Side-chain substitutions in a minibinder directed at a Bacillaceae STAS domain protein

The surface covered by the binder was a largely hydrophobic patch on the helices of a STAS domain-containing protein from Bacillaceae, bordered by an exposed stretch of loop backbone and several lysines. All structures and binding outcomes described here were computed, and none was measured in an assay.

Target sequence: MIYSFGEKEKERLILNPTIKINQFDGNQLFVIEGKLSYGRTQSIKEVLIEAIDHESPAYVFDLTELKAIDSTGMGLFVTFLKYIENEKQVHLIIQKGFIKELFHIAKLDQLFIISENIEDCKGESG

Starting sequence of the 69-residue, four-helix binder: MDFDKLFREFRRNLLKLLRNNPDAVEALGFDDDDVDDDDDSAASIARKFSKGFRRALKENEFLRFKAAQ

The predicted pose of the binder on its target:
């Protein structure tokens, strides 16, 4: 018996990023784990762009399990914005730490809603 | 948006961030071309990463050219 999709995706967690595509609070959710580096960013870009649900009112990236990111990986999120309607918000869930600060000094908090916990994306619903 | 200013400020702030968080350099990945340099100082790391980030954003420059028409 096979378990959920998570087990197959976890086989690539250490060396390759994994993407899980789901929903959270009615929004499309992308969970990215592992290392988002140059050799992986191009394939991840193609998966993300093809997977966009254009009916989704907003988008959420759960980066809490992201271990490393290169400059190309940071650019990936700006690229994503080019493929969705401008009025739609994109949330980046990044745990407290260096990667979160990296996004802030890059001024990406002017393009994205950056939070530490995915529950913060629910607004006041809980 | 003034991209030259953005990248100068980013490099400067990344240097400060690395100096305040020296163990955090593990969270930075680099393009193979960017890691051929033997210098691993915080200043060199900030320069290489910001150069790569500028390069990545220039690859997305298509929408800027279209908007400027």
């Amino acid at each position: 018996m096979i378990y959920s999709f998570g087990e197959k995706e976890k086989e690539r967690l250490i060396l390759n990023p994994t993407i899980k595509i789901n929903q959270f609070d009615g929004n499309q959710l992308f969970v990215i784990e592992g290392k988002l580096s140059y050799g992986r960013t191009q394939s991840i870009k193609e998966v993300l762009i093809e997977a966009i649900d254009h009916e989704s009112p907003a988008y959420v990236f759960d980066l809490t399990e992201l271990k490393a990111i290169d400059s190309t990986g940071m650019g990936l999120f700006v690229t994503f914005l080019k493929y969705i309607e401008n009025e739609k918000q994109v949330h980046l869930i990044i745990q407290k730490g260096f990667i979160k600060e990296l996004f802030h000094i890059a001024k990406l908090d002017q393009l994205f809603i950056i939070s530490e916990n995915i529950e913060d994306c629910k607004g006041e619903s809980g | 948006m003034d991209f030259d200013k953005l990248f100068r400020e980013f490099r400067r702030n990344l240097l400060k961030l690395l100096r305040n968080n020296p163990d955090a350099v593990e969270a930075l990945g680099f393009d193979d071309d960017d890691v051929d340099d033997d210098d691993d100082s915080a200043a060199s790391i900030a320069r290489k990463f910001s150069k790569g980030f500028r390069r990545a954003l220039k690859e997305n420059e298509f929408l800027r050219f279209k908007a400027a028409q």

Every substitution was made in the binder. Each mutant was compared with its parent, the best design up to that point, which was replaced only when predicted binding improved.

In Ala27Leu+Phe62Met, Ala27 of helix 2 had lain against target Phe98 and Ile99 and made a backbone hydrogen bond to Ile69, while Phe62 had no stable contact. The mutant was predicted to track the parent closely. Leu27 kept the hydrogen bond and target Phe98 but lost Ile99, and Met62 made no lasting contact, so the extra bulk apparently found no use.

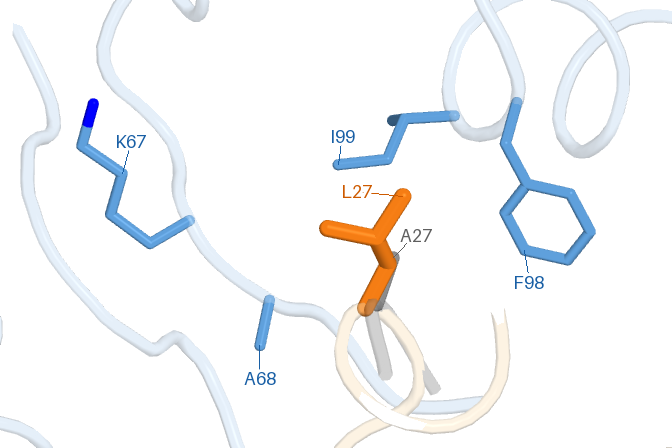
Ala27Leu near target Lys67, Ala68, Phe98 and Ile99, with the old side chain gray, the new one orange and target residues blue. These views use one predicted model apiece and draw its polar contacts as dashes; the discussion ignores those that don't recur across predictions.

Gly29Asp altered a loop residue whose backbone was hydrogen-bonded to target Ile69. Predicted affinity, set against the parent, came out even. Asp29 kept that bond and added a salt bridge to target Lys35 and a hydrogen bond to Ser37. Such polar pairs may barely repay the cost of shedding water.

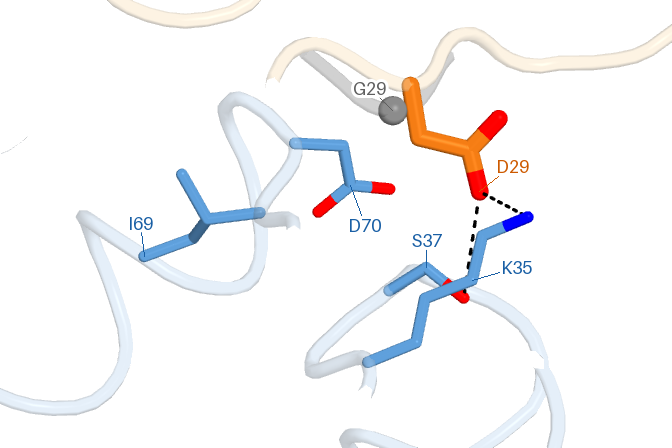
Gly29Asp with target Lys35, Ser37, Ile69 and Asp70.

Glu9Arg reversed a charge in helix 1 that had no persistent contact with the target. Modelled engagement was essentially unchanged. Arg9 lay near the like-charged target Lys107, but solvent probably screened the repulsion.

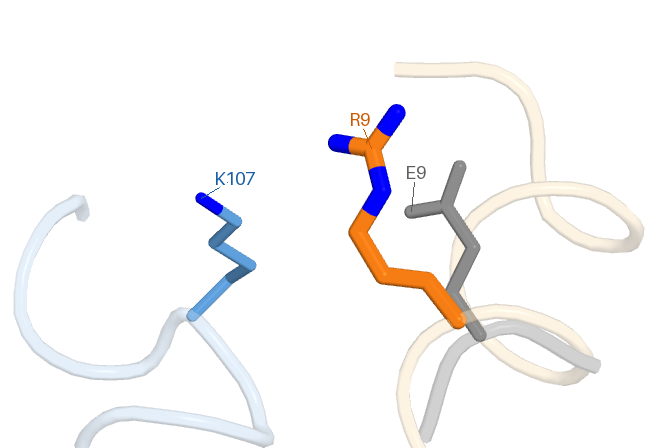
Glu9Arg with target Lys107.

Leu17Phe+Ala24Leu enlarged two residues that rested on target Phe98, with Leu17 also touching Glu101. Predicted binding worsened sharply, and no reliable bound arrangement emerged. Crowding around target Phe98 was a plausible cause, although neither substitution was tested alone.

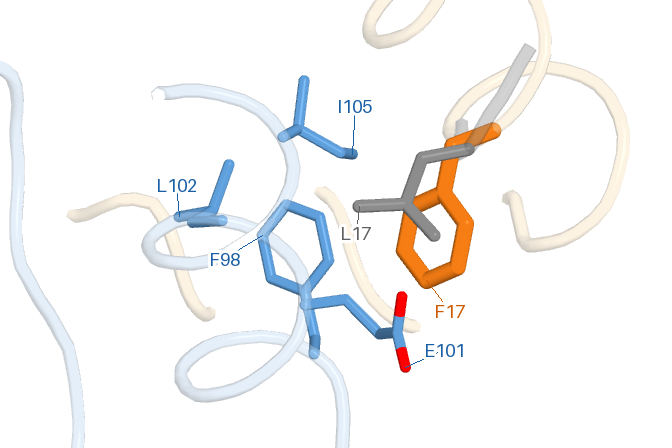
Leu17Phe with target Phe98, Glu101, Leu102 and Ile105.

Phe49Ala removed a helix 3 ring seated against target Asp70, Ser71, Met74 and Leu102. Computed affinity fell steeply. Ala49 made only a backbone hydrogen bond to target Ser71, and the binder shifted, losing the Gly29 bond to target Ile69 and the Leu57 contact with target Val78. The ring had probably both filled a hollow and fixed the binder's position.

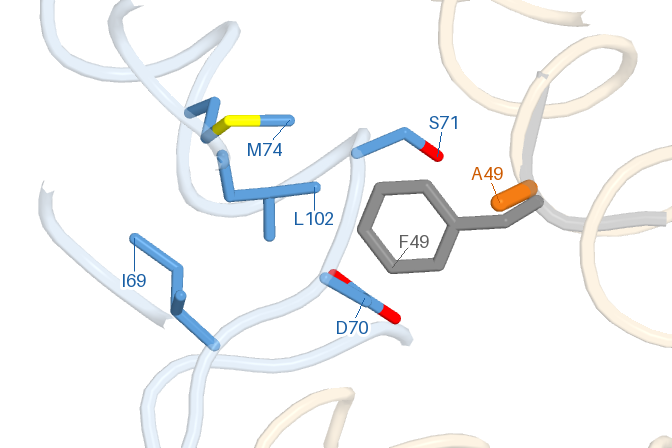
Phe49Ala with target Ile69, Asp70, Ser71, Met74 and Leu102.

Ala27Gly+Phe53Asn changed the alanine beside target Phe98 and Ile99, together with a helix 3 residue that touched target Met74 and Ala106 and made a backbone hydrogen bond to Ser71. The mutant was predicted to be strongly affinity-lowering, and its placement on the target was uncertain. Asparagine may have suited the nonpolar site poorly, or glycine may have loosened helix 2; the effects were not separated.

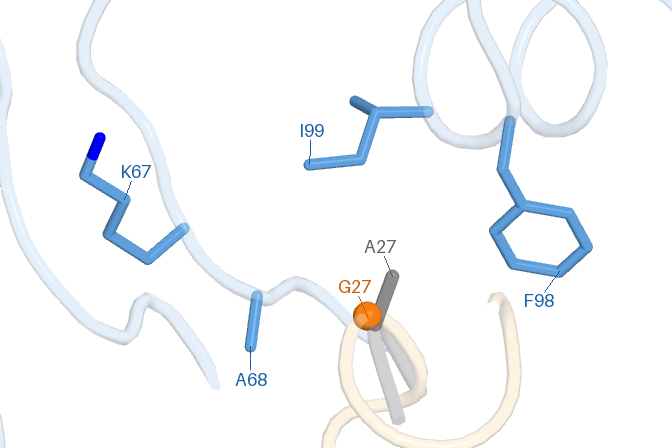
Ala27Gly with target Lys67, Ala68, Phe98 and Ile99.

Ala27Gln+Phe53Trp revisited the same residues, beside target Phe98 and Met74 respectively. This mutant was predicted to outbind the parent and became the new parent. Trp53 kept the old contacts and reached target Leu108, Gln27 lost target Ile99, and binder Lys66 met target Leu111. Fuller hydrophobic packing by the indole was a reasonable explanation, but the gain could be assigned only to the pair.

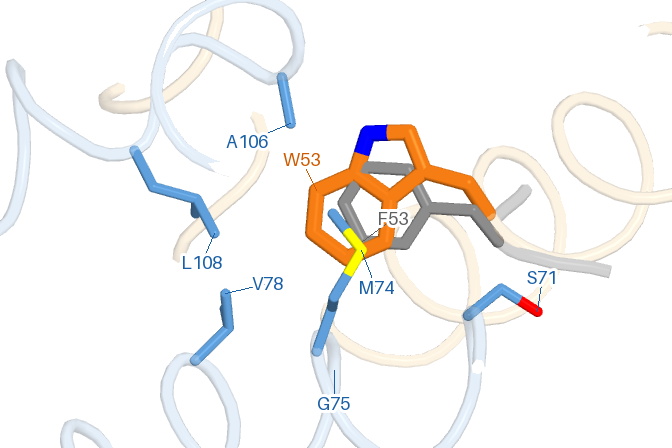
Phe53Trp with target Ser71, Met74, Gly75, Val78, Ala106 and Leu108.

Lys66Phe replaced a helix 4 residue that touched target Leu111 and hydrogen-bonded to Asn86. Its computed affinity came out level with the parent's. Phe66 lay against target Lys107 instead, apparently exchanging one peripheral interaction for another of similar value.

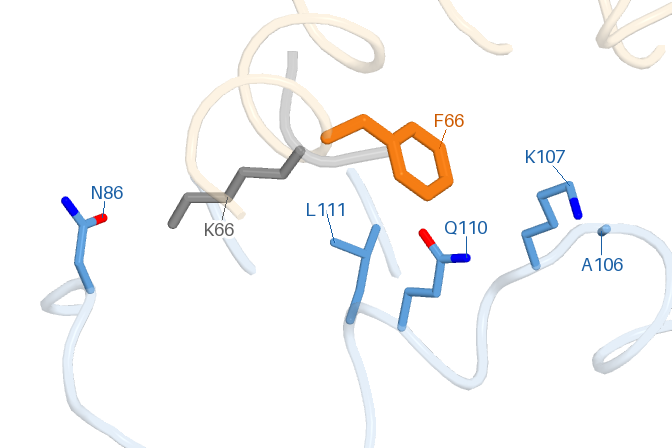
Lys66Phe with target Asn86, Ala106, Lys107, Gln110 and Leu111.

Ala56Val enlarged a helix 3 residue that only grazed target Ser71 and Gly75. Predicted engagement persisted unchanged. Val56 made firmer contact with target Ser71, a small polar residue that presumably offered little hydrophobic surface to bury.

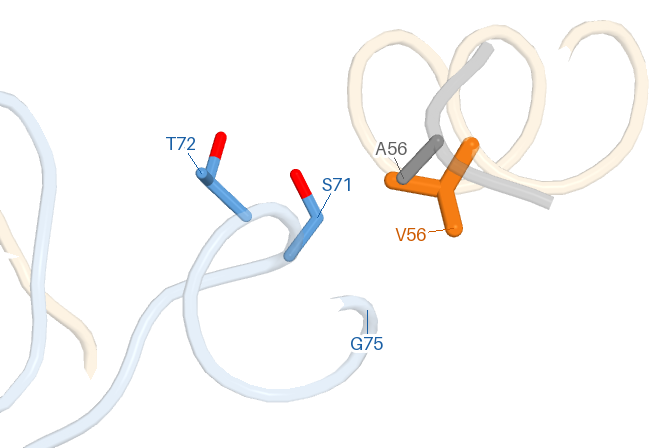
Ala56Val with target Ser71, Thr72 and Gly75.

Leu6Ile reshaped a helix 1 side chain that leaned on target Lys107. Binding held in the prediction. Ile6 had no consistent contact with the target, suggesting that the leucine had contributed little.

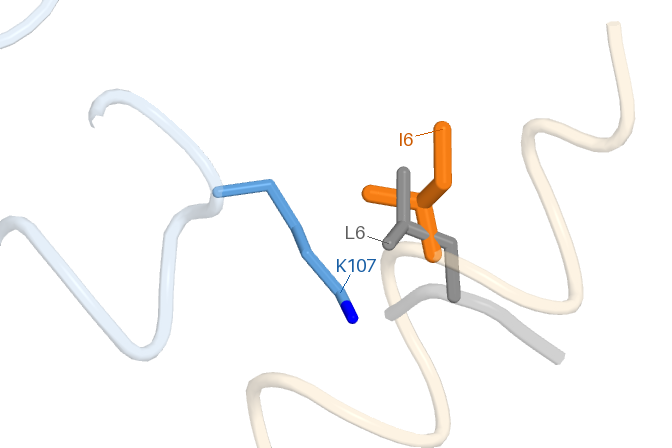
Leu6Ile with target Lys107.

Phe49Tyr+Leu63Gly added a hydroxyl to the ring beside target Met74 and Leu102 and removed a helix 4 side chain that brushed target Val78. Expected affinity stayed where it was. Tyr49 preserved the ring's packing and hydrogen-bonded to the target backbone at Ile69, Asp70 and Ser71, while Gly63 had no stable contact and Gly29 lost its bond to target Ile69. Together with the alanine result, this suggested that the ring mattered more than added hydrogen bonds, although Gly63 could have masked a gain.

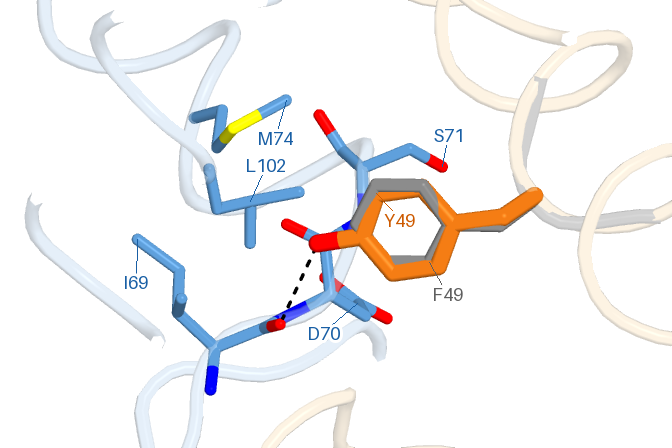
Phe49Tyr with target Ile69, Asp70, Ser71, Met74 and Leu102.

Leu63Glu+Ala68Gln changed two helix 4 residues, the first just reaching target Val78 and the second lacking regular contact. The mutant was predicted to be affinity-preserving. Glu63 did not engage, and Gln68 skimmed target Gln110 and Leu111. Neighboring contacts rearranged, consistent with a loosely held end of the binder.

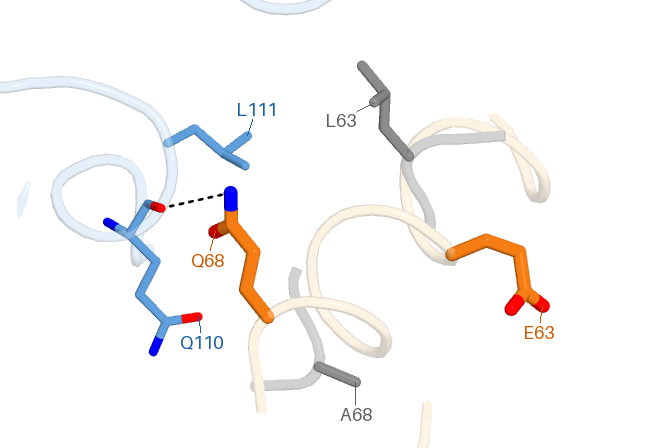
Leu63Glu+Ala68Gln with target Gln110 and Leu111, the old binder overlaid on the new pose.

Gln27Glu+Gly29Gln altered the residues whose backbones bonded to target Ile69, with Gln27 also touching Phe98. The mutant was expected to bind much like the parent. Both bonds survived, Glu27 reached target Ile99, and Gln29 spread over target Ser37, Ala68, Ile69 and Asp70. Since the bonds involved the main chain, they could presumably accommodate varied side chains.

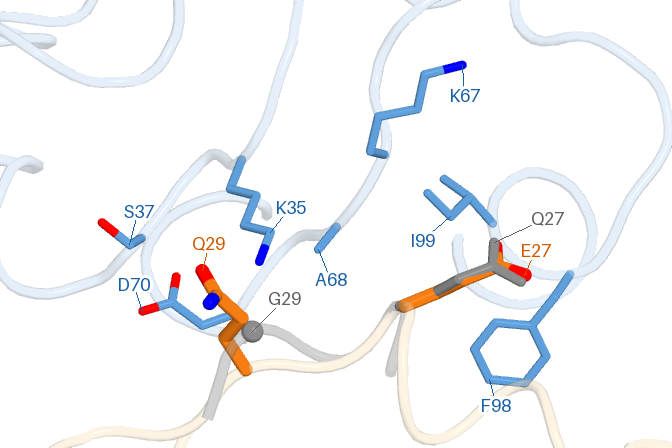
Gln27Glu+Gly29Gln with target Lys35, Ser37, Lys67, Ala68, Asp70, Phe98 and Ile99.

In Phe10Trp+Trp53His, Phe10 of helix 1 had sat on target Leu102, Ile105 and Ala106, and Trp53 on target Met74, Ala106 and Leu108. Predicted affinity came out far behind the parent's. Trp10 lost target Leu102, and the smaller, more polar His53 touched only target Ser71. Either loss of hydrophobic packing could have been responsible.

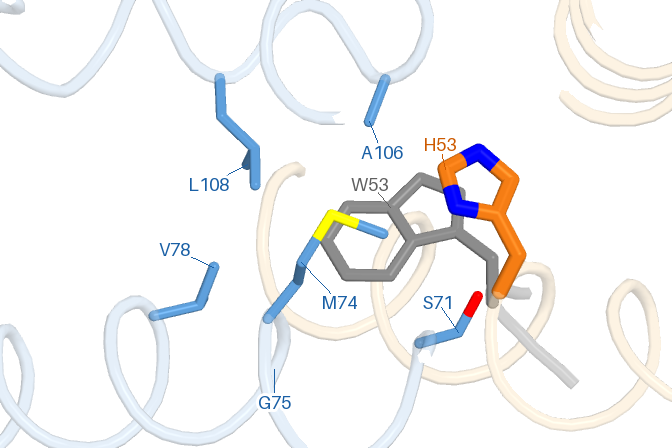
Trp53His with target Ser71, Met74, Gly75, Val78, Ala106 and Leu108.

Leu28Ile changed the branching of a helix 2 residue adjoining target Phe98. Computed engagement remained about the same. Ile28 retained that contact, so either aliphatic shape appeared adequate.

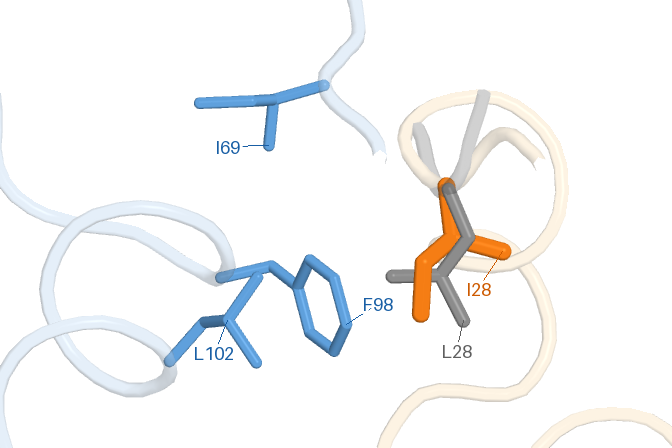
Leu28Ile with target Ile69, Phe98 and Leu102.

Phe10Trp, made alone, enlarged the ring lying on target Leu102, Ile105 and Ala106. Modelled binding worsened greatly. Trp10 again lost target Leu102, and Leu6 lost target Lys107, suggesting that the indole could not settle into the space occupied by phenylalanine. This substitution was thus sufficient for a large predicted loss, leaving the separate cost of Trp53His unknown.

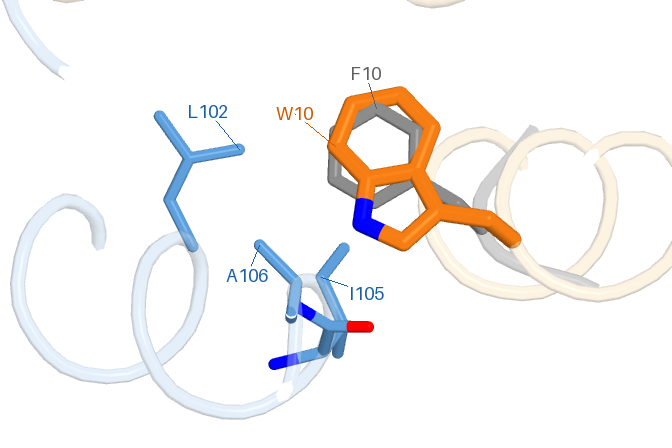
Phe10Trp with target Leu102, Ile105 and Ala106.

Leu6Tyr returned to the leucine resting on target Lys107. Predicted affinity rose, and the mutant became the parent. Tyr6 lay against both target Ala106 and Lys107 and hydrogen-bonded to the Ala106 backbone. Its longer, hydroxyl-tipped side chain probably secured an edge of the patch that neither leucine nor isoleucine had held well.

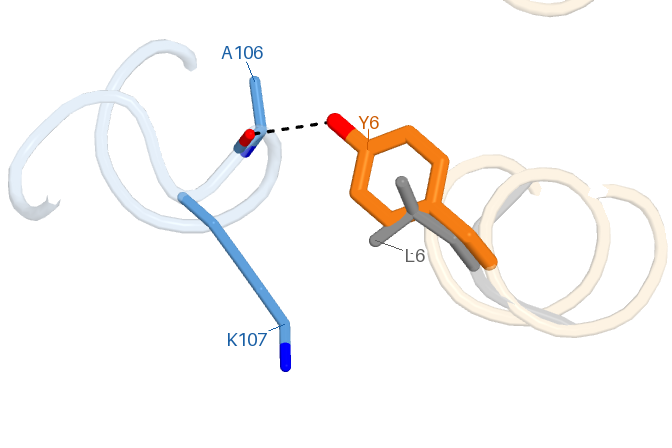
Leu6Tyr with target Ala106 and Lys107.

Leu18Ile+Phe30Val changed a helix 1 residue touching target Phe98 and a loop residue with no steady contact. The mutant was classed as affinity-preserving in the prediction. Ile18 only grazed target Phe98 and Val30 remained unengaged, but new contacts from Leu17 to target Leu102 and from Asn21 to target Phe98 may have compensated.

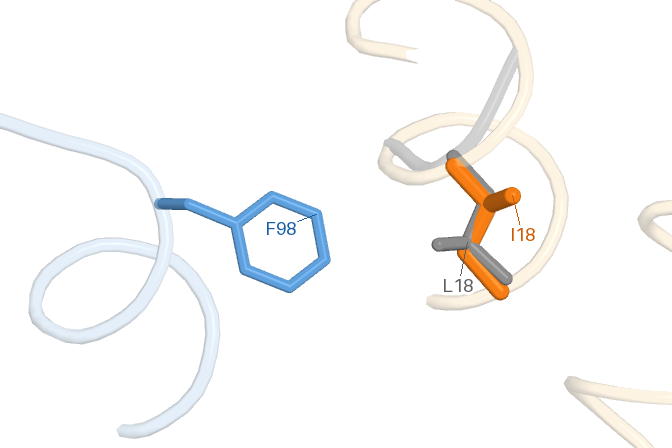
Leu18Ile with target Phe98.

The best design overall carried Leu6Tyr+Ala27Gln+Phe53Trp. It was predicted to bind far better than the starting design, with a confidently modelled interface.

Final sequence: MDFDKYFREFRRNLLKLLRNNPDAVEQLGFDDDDVDDDDDSAASIARKFSKGWRRALKENEFLRFKAAQ

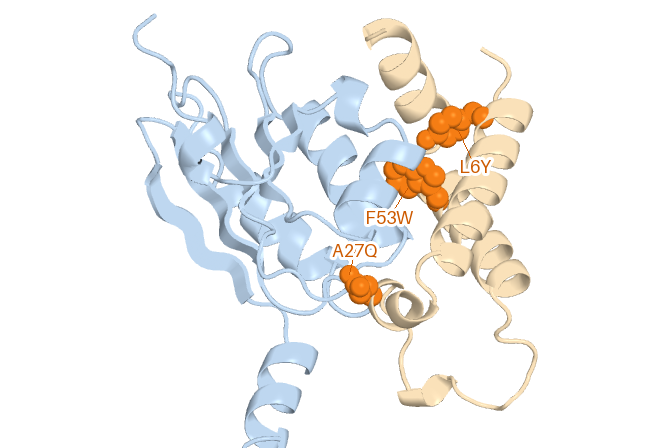
The final complex, with the target pale blue, the binder pale orange and side chains that differ from the start shown as orange spheres.

Overall, the predictions favored closely fitted aromatic residues on the target's hydrophobic patch. Binder position 49 called for a ring, phenylalanine or tyrosine, against target Met74 and Leu102. Position 10 favored phenylalanine over tryptophan on target Leu102, Ile105 and Ala106. Tryptophan at position 53, introduced together with Gln27, spanned target Met74, Ala106 and Leu108, and tyrosine at position 6 added a hydrogen bond to the target backbone at the rim. Around target Phe98, the favored design kept aliphatic residues at binder positions 17, 18, 24 and 28, while position 27 bonded to target Ile69 through its backbone and tolerated several side chains.

The predictions disfavored truncating Phe49, enlarging Phe10, and enlarging Leu17 and Ala24 together. Smaller polar residues at position 53 appeared only in mutants with much weaker predicted binding, though always alongside another substitution. Extra polar contacts from position 29 and the changes tried in helix 4 brought no predicted advantage.